The antibody fragment in this study covered a patch of helices and loops on a YlxR domain-containing protein from Micrococcaceae. Much of that surface was charged, with glutamates, aspartates and arginines interspersed among leucines and a histidine.

Target sequence: MVPVRTCIGCRREVAQDKAIRLALTAAQNAEPAPPLVVWDTDRALPGRGAWLHRQRECLETALKRKAFNRAFRRTVDPRTLELHDIIGTDG

Starting Fv, with its heavy and light variable domains: VH: QVQLVQSGAEVKKPGASVKVSCKASGYTFTDYYMNWVRQAPGQGLEWMGDIYPRNGRTQYDKKFQGRVTMTRDTSISTAYMELSRLRSDDTAVYYCARVAVNVTLRLKFQVWGQGTTVTVSS VL: DIQMTQSPSFLSASVGDRVTITCRASQGIYGVLAWYQQKPEKAPKRLIYAADRLDSGVPSRFSGSGSGTEFTLTISSLQPEDFATYYCQQIFRTPTTFGQGTKLEIK

Predicted structure:
């Protein structure tokens, strides 16, 4: 049975195996800035996750509406998320 | 240590093709896009395209569509860029580069190959 | 495609000066922007990622700022080794385009 998640872009449900996980990176402790949001394609990173449909519109909507701070319940930095990474990660 | 090592300089005539290789070491080759960027003498940097080595998917700048082919051989962690129907204005240094941030921060640093000079002259 | 326009194209400054280079995107790129330094006959070296985060080993005199469509690279106290050409690059969407470059000359 595959868990169902909420896409933080469009706010609709998505099956976990049809979504890409977002996570925060621990290496942020070397910088005085908010933690980076990164693609967690292997679902290996610890901590709170967020989920997106593998669609350009969902990432852009999440960026426009600043959905990442709400999803992670803190100020976070999504500026390393590249659009083509969603399209290229079919594995 | 992460490295990208490119094939040597090439001298070509107009109308010919060139194939530049880029061998990766020190990281999981299939996890990251490989980018190709060129720089003509005295000019700026120009993105040509990329390839995702896991599945071979490519994206090219429209300027090169129809003339460029990017491929890879995952068994030897090597990416290739082939440019056909060469013109004198294709004279440039061609770089391969890893640019994407990976999910593990130890692997997010950017690395460039040393560059391959391609000279196209009659 | 997203065009990146740098200014100035050439800049001459003295050691110790504060230097600012500007890059403008033709549409919003959400801060997904890098700055590079390139010395003659060398591959580019990334200085800044995510608009304002220093890459590993980059001196603290370099800083980035900006959002939306306008971004700046600042060198707070210019050093002789900072002679180079500087490029911005948006990496938000393919084709991932570079600015035309700024050549910085030191007197």
């Amino acid at each position: 049975m595959v868990p169902v998640r909420t896409c933080i872009g469009c706010r609709r449900e998505v099956a976990q195996d049809k979504a890409i996980r977002l996570a925060l990176t621990a290496a942020q402790n070397a910088e005085p800035a908010p933690p980076l949001v990164v693609w967690d394609t292997d679902r290996a990173l610890p901590g709170r996750g967020a989920w997106l449909h593998r669609q350009r519109e969902c990432l852009e909507t999440a960026l426009k509406r600043k959905a990442f701070n709400r999803a992670f319940r803190r100020t976070v930095d999504p500026r390393t998320l590249e659009l083509h990474d969603i399209i290229g990660t079919d594995g | 240590q992460v490295q990208l090592v490119q094939s040597g300089a090439e001298v070509k005539k107009p109308g010919a093709s060139v194939k530049v290789s880029c061998k990766a070491s020190g990281y999981t080759f299939t996890d990251y896009y490989m980018n190709w960027v060129r720089q003509a003498p005295g000019q700026g940097l120009e993105w040509m395209g990329d390839i995702y080595p896991r599945n071979g998917r490519t994206q090219y700048d429209k300027k090169f569509q129809g003339r460029v082919t990017m491929t890879r051989d995952t068994s030897i962690s090597t990416a290739y860029m082939e440019l056909s129907r060469l013109r004198s204005d294709d004279t440039a240094v061609y770089y391969c580069a890893r640019v994407a941030v990976n999910v593990t921060l130890r692997l997010k640093f950017q690395v460039w190959g040393q560059g391959t000079t391609v000279t196209v002259s009659s | 495609d997203i065009q990146m326009t740098q200014s100035p194209s050439f800049l001459s400054a003295s050691v110790g000066d504060r230097v600012t280079i500007t890059c403008r995107a033709s549409q919003g790129i959400y801060g997904v922007l890098a700055w590079y330094q390139q010395k003659p006959e060398k591959a580019p070296k990334r200085l800044i990622y995510a608009a304002d985060r220093l890459d590993s080993g980059v001196p603290s005199r370099f800083s980035g700022s900006g959002s939306g469509t306008e971004f700046t690279l600042t060198i707070s106290s210019l050093q002789p080794e900072d002679f180079a050409t500087y490029y911005c690059q948006q990496i938000f969407r393919t084709p991932t385009t570079f600015g035309q470059g700024t050549k910085l000359e030191i007197k």

Numbering runs sequentially along each chain, and binder residues are labelled heavy or light. At the start, the light chain lay across the target helix bearing Glu60 and Leu63 and along the stretch from Asp77 to His84. The heavy chain reached target Thr25, Trp39, Thr80, His84 and Asp85.

Each step changed the template, meaning the best design so far, and was compared with it. All structures and binding outcomes here were predicted computationally, and none was measured.

## Step 1: light V32G

Light Val32, in CDR-L1, rested against target Arg79, and V32G removed its side chain. The variant ranked far lower than the template and could not be placed on the target with confidence. Glycine probably left the arginine without its nonpolar support, and it may also have loosened the loop.

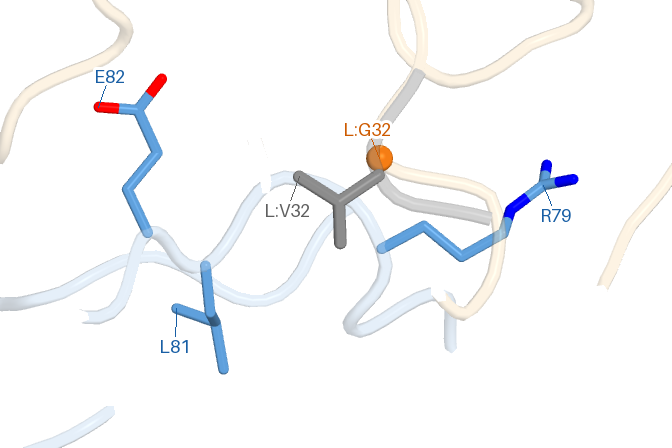
Light V32G near target Arg79, Leu81 and Glu82, with the old side chain in gray, the new residue in orange and the target's residues in blue. Here and below, any dashes link polar atoms that lie close in one sampled model; only those that persist from model to model count as bonds in the text.

## Step 2: light I91T

In CDR-L3, I91T put a threonine where light Ile91 had pressed against target Glu82. The result was a predicted gain, and this variant became the template. Light Thr91 formed a hydrogen bond to the glutamate. Threonine keeps isoleucine's branched shape but carries a hydroxyl, which likely suited a carboxylate better than hydrocarbon alone did.

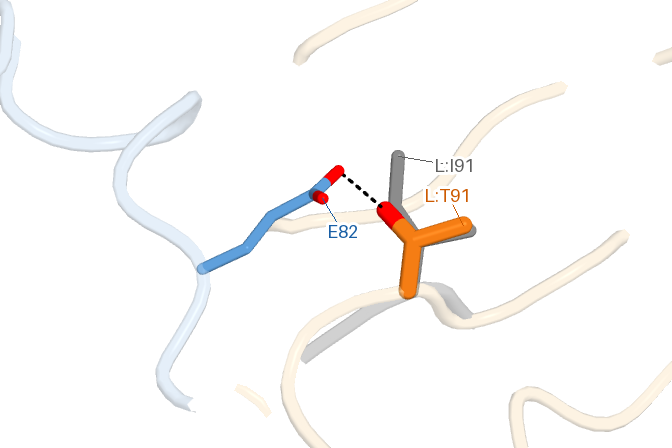
Light I91T beside target Glu82.

## Step 3: heavy R106I

Heavy Arg106, in CDR-H3, had no lasting contact with the target, and R106I traded its charge for a hydrophobic branch. The ranking hardly moved, so the template was kept. Isoleucine found no partner either, suggesting that this position had little part in the interface.

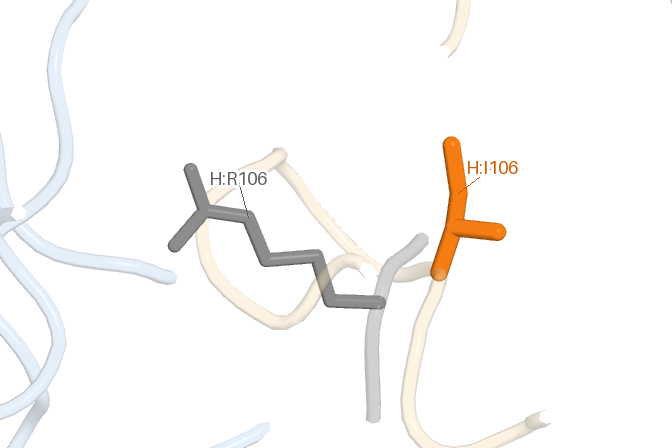
Heavy R106I, with the old binder overlaid on the new pose and no target residue near enough to draw.

## Step 4: light A50Q

A50Q lengthened light Ala50, a CDR-L2 residue that sat against target Arg79 and hydrogen-bonded to it through its own backbone. A large predicted loss followed, with no reliable model of the complex. With the backbone so close to the target, there was probably too little room for glutamine.

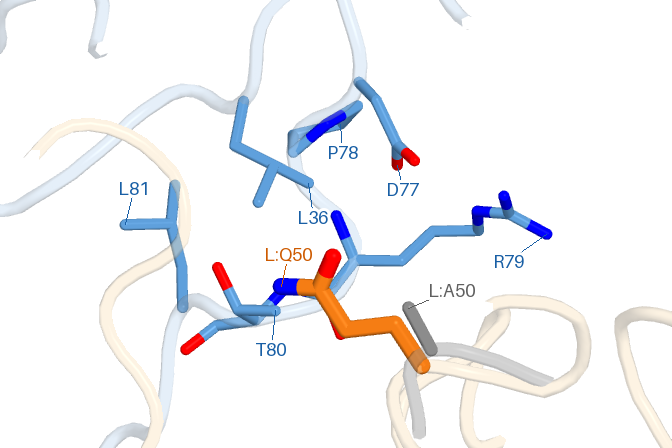
Light A50Q overlaid on the earlier design's pose, near target Leu36 and the stretch from Asp77 to Leu81.

## Step 5: light R53K

Light Arg53, also in CDR-L2, formed a salt bridge with target Asp77, hydrogen-bonded to the backbone of Pro34 and leaned on Leu36, all near the like charge of target Arg79. R53K kept the positive charge on a different side chain.

The variant ranked far lower, and its position on the target was uncertain. Charge alone seemed insufficient: arginine's flat guanidinium group can engage several partners at once, in a geometry that lysine's single amine cannot easily copy.

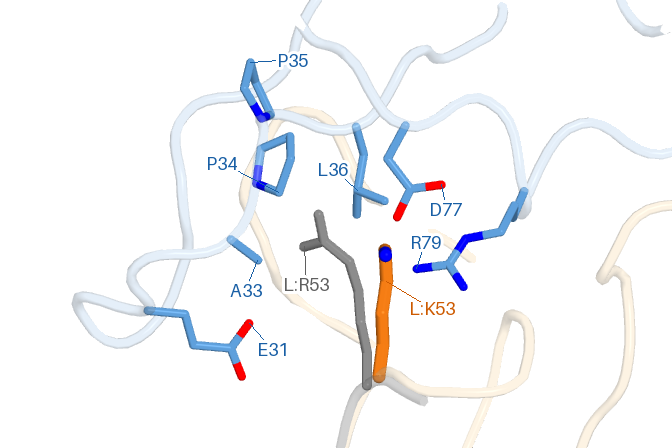
Light R53K overlaid on the earlier design's pose, with target residues including Pro34, Leu36, Asp77 and Arg79.

## Step 6: heavy Y33Q

Y33Q replaced the ring of heavy Tyr33, in CDR-H1, which touched target His84 and hydrogen-bonded to its backbone. Predicted binding was essentially unchanged, and tyrosine stayed. Glutamine lost the hydrogen bond but still lay against the histidine, so neither that bond nor the ring appeared essential.

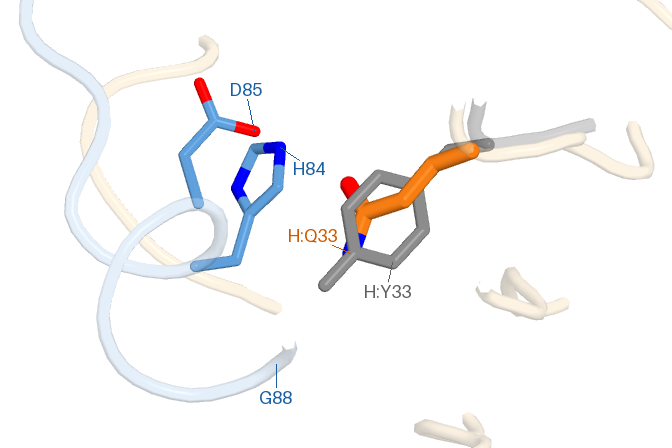
Heavy Y33Q with target His84, Asp85 and Gly88.

## Step 7: light S56Q

Light Ser56, in CDR-L2, only grazed target Asn29, and S56Q gave it a longer polar side chain. The variant ranked level with the template and was not carried forward. Glutamine brushed target Gln28 as well as Asn29, but such glancing contacts at the rim probably added little.

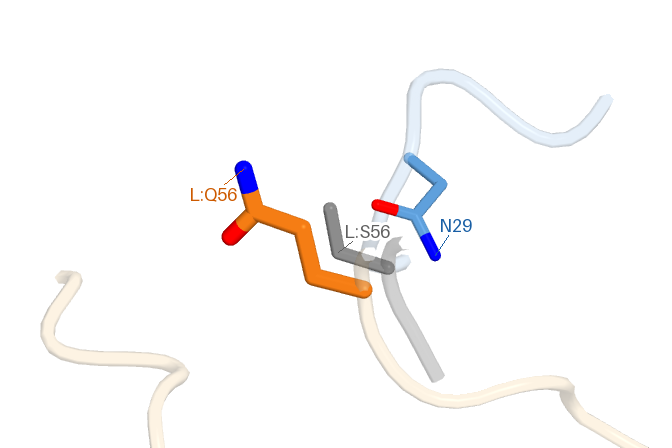
Light S56Q next to target Asn29.

## Step 8: light G31Y and light R93K

G31Y added a ring at light Gly31, in CDR-L1, which just reached target Arg79. Alongside it, R93K replaced light Arg93, in CDR-L3, which sat near the like charge of target Arg56.

Together they were predicted to diminish binding sharply, and no dependable binding mode emerged. Tyrosine may have crowded the site or strained a loop shape that needed glycine, while lysine would have preserved any repulsion. Neither change was tried alone, so the blame could not be assigned.

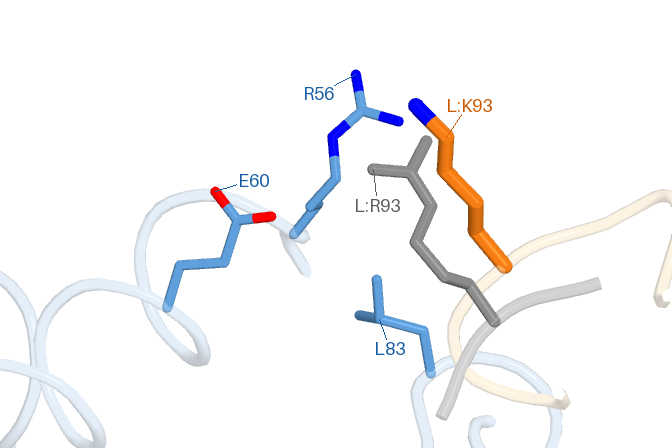
Light R93K with target Arg56, Glu60 and Leu83.

## Step 9: light Y30L

The ring of light Tyr30, in CDR-L1, lay on Leu63 and Lys64 of the target helix. Swapping it for leucine in Y30L brought a large predicted loss. Leucine still touched target Leu63 but not Lys64, and light Phe92 lost its contacts with target Glu60 and Leu63. The broad ring likely both covered the helix and helped seat the phenylalanine.

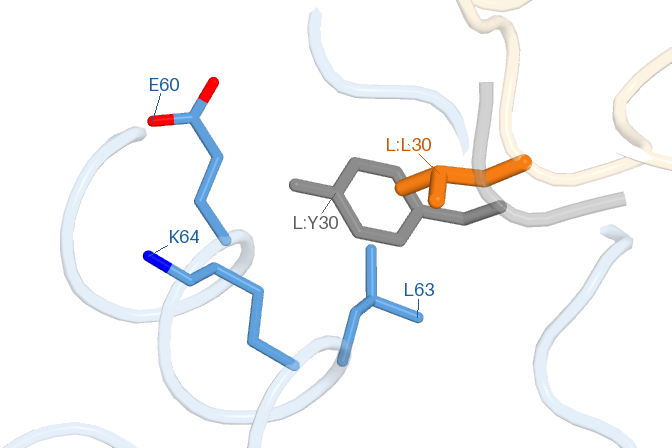
Light Y30L with target Glu60, Leu63 and Lys64.

## Step 10: light V32D

V32D introduced a negative charge where light Val32 met target Arg79. It ranked far lower, with no trustworthy placement on the target. Although aspartate can pair with arginine, this arginine already had a partner in light Asp52, and target Glu82 was nearby. As with glycine, losing the nonpolar surface was the likely problem, perhaps compounded by burying a charge.

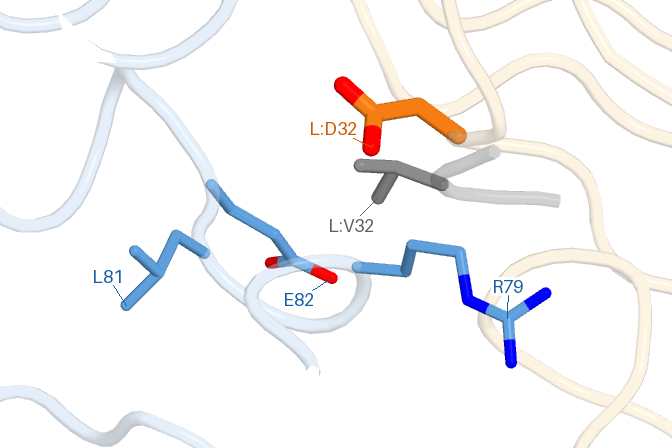
Light V32D overlaid on the earlier design's pose, near target Arg79, Leu81 and Glu82.

## Step 11: heavy V103K

Heavy Val103, in CDR-H3, had touched target Trp39 at the start but held no stable contact in the current template. Its change to lysine, V103K, was predicted to boost binding and entered the template.

The lysine only skimmed target Trp39, Thr41 and Asp42. Attraction to the aspartate may have helped, but contacts this faint did not explain the result.

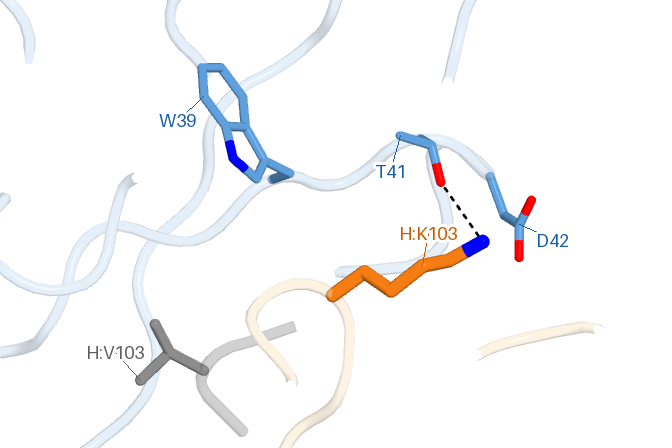
Heavy V103K near target Trp39, Thr41 and Asp42, with the old binder overlaid on the new pose.

## Step 12: light R53S

R53S put a small, neutral serine in place of light Arg53, which still engaged target Pro34, Leu36 and Asp77 close to Arg79. The predicted loss was large, and the complex could not be modelled with confidence. Serine was probably too short to reach those partners, a cost that outweighed any relief from neighbouring positive charges.

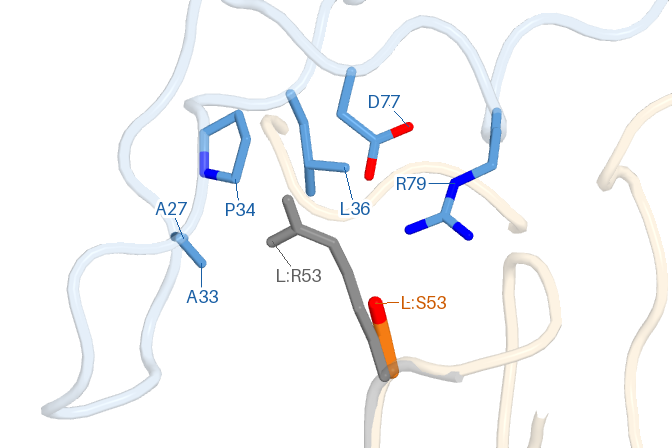
Light R53S overlaid on the earlier design's pose, with target residues including Pro34, Leu36, Asp77 and Arg79.

## Step 13: light V32I

V32I added one carbon to light Val32, against target Arg79. The effect on the ranking was negligible, and valine was retained. Isoleucine kept the contact with the arginine. Elsewhere, heavy Tyr33 picked up target Asp85, while heavy Arg57 lost a hydrogen bond to the backbone of target Ile87. Set beside glycine and aspartate, this suggested that the position needed a nonpolar side chain, with some latitude in size.

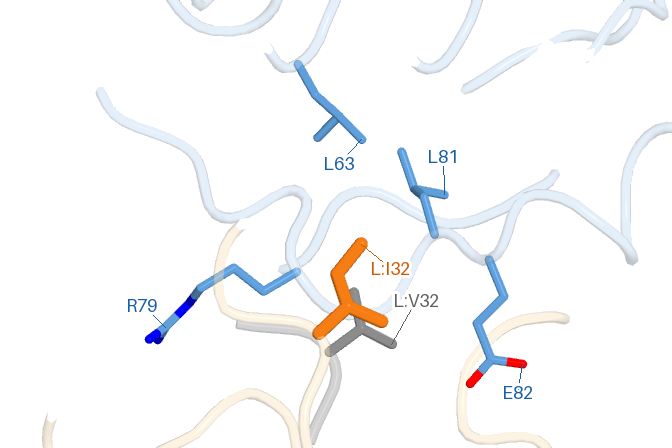
Light V32I among target Leu63, Arg79, Leu81 and Glu82.

## Step 14: heavy V99R and light R93Q

V99R placed an arginine at heavy Val99, a CDR-H3 residue with no persistent target contact. R93Q neutralized light Arg93, which in this template formed a salt bridge with target Glu60 and touched Leu83, while remaining close to target Arg56.

The pair ranked higher, and both were carried forward. Heavy Arg99 formed salt bridges with target Glu82 and Asp85, and light Gln93 hydrogen-bonded to target Arg56. New hydrogen bonds also joined heavy Gln59 to target His84 and light Tyr30 to target Glu60, and light Phe92 reached target Leu59.

In effect, a positive charge had moved from beside an arginine to beside two acids. That plausibly improved the electrostatic match, though neither change could be credited separately.

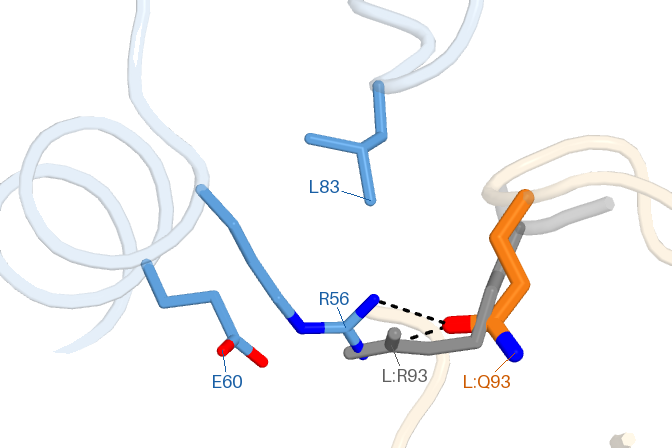
Light R93Q with target Arg56, Glu60 and Leu83.

## Step 15: heavy R54Y

In CDR-H2, R54Y substituted an aromatic ring for heavy Arg54, which had no consistent partner on the target. The prediction showed neither gain nor loss, and the template stood. Tyrosine likewise made no firm contact, probably because the position lay outside the main interface.

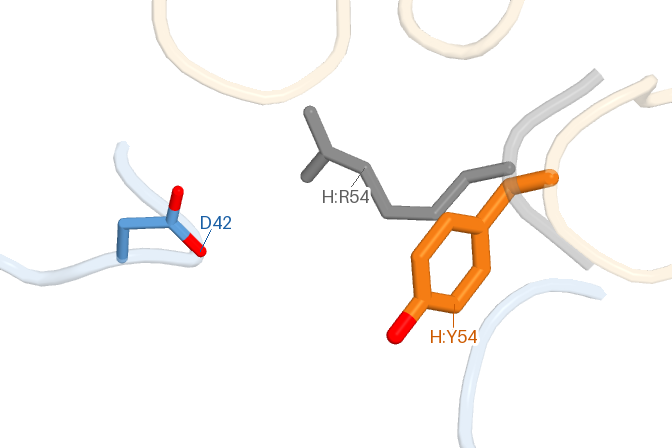
Heavy R54Y with target Asp42.

## Step 16: heavy K108Q and light R53H

K108Q removed the charge of heavy Lys108, in CDR-H3, which lightly touched target Gln28. R53H put histidine in place of light Arg53, the partner of target Pro34, Leu36 and Asp77.

The combination was predicted to diminish binding and was set aside. Heavy Gln108 held no regular contact. Light His53 hydrogen-bonded to target Asp77, but the salt bridge and the other contacts were gone. Given the lysine and serine results, R53H was the likelier cause, although this step did not isolate it.

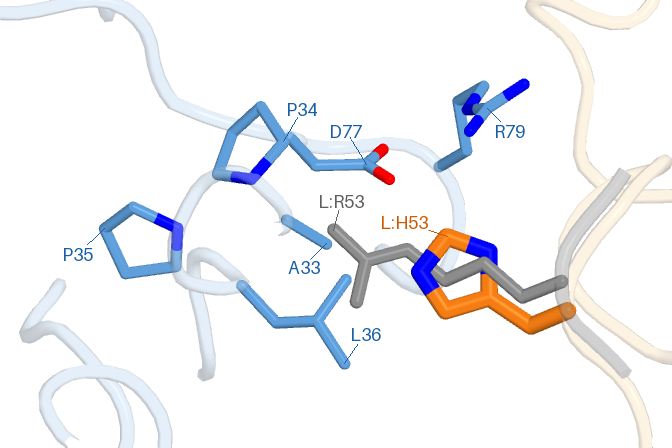
Light R53H with target residues including Pro34, Leu36, Asp77 and Arg79.

## What the predictions favored

The best design was the template from step 14, carrying light I91T and R93Q with heavy V99R and V103K. It ranked far higher than the start, and its interface was modelled with confidence.

Final sequence: VH: QVQLVQSGAEVKKPGASVKVSCKASGYTFTDYYMNWVRQAPGQGLEWMGDIYPRNGRTQYDKKFQGRVTMTRDTSISTAYMELSRLRSDDTAVYYCARRAVNKTLRLKFQVWGQGTTVTVSS VL: DIQMTQSPSFLSASVGDRVTITCRASQGIYGVLAWYQQKPEKAPKRLIYAADRLDSGVPSRFSGSGSGTEFTLTISSLQPEDFATYYCQQTFQTPTTFGQGTKLEIK

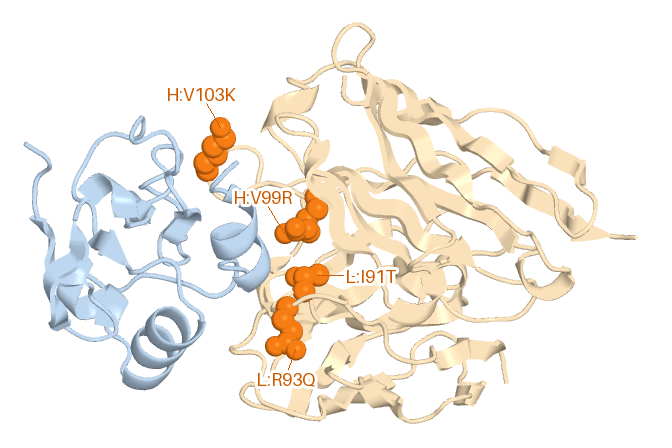
The whole final complex, with the target in pale blue, the binder in pale orange and the side chains that differ from the start as orange spheres.

The predictions favored a close light-chain fit around target Arg79: valine or isoleucine at light 32, a small alanine at light 50, and arginine at light 53 to span target Pro34, Leu36 and Asp77. On the helix around target Leu63, they preferred the ring of light Tyr30, working alongside light Phe92.

Near target Glu82 and Asp85, the higher-ranked designs offered polar partners, with a hydroxyl at light 91 and an arginine at heavy 99. The latter came together with a neutral glutamine at light 93, facing target Arg56. Lysine was preferred to valine at heavy 103, for less clear reasons, while the changes tried at heavy 33, 54 and 106 and light 56 made little difference.

The predictions argued against stripping away or charging the side chain at light 32, enlarging light 50, giving up the ring at light 30, or replacing light Arg53, even with another positive residue.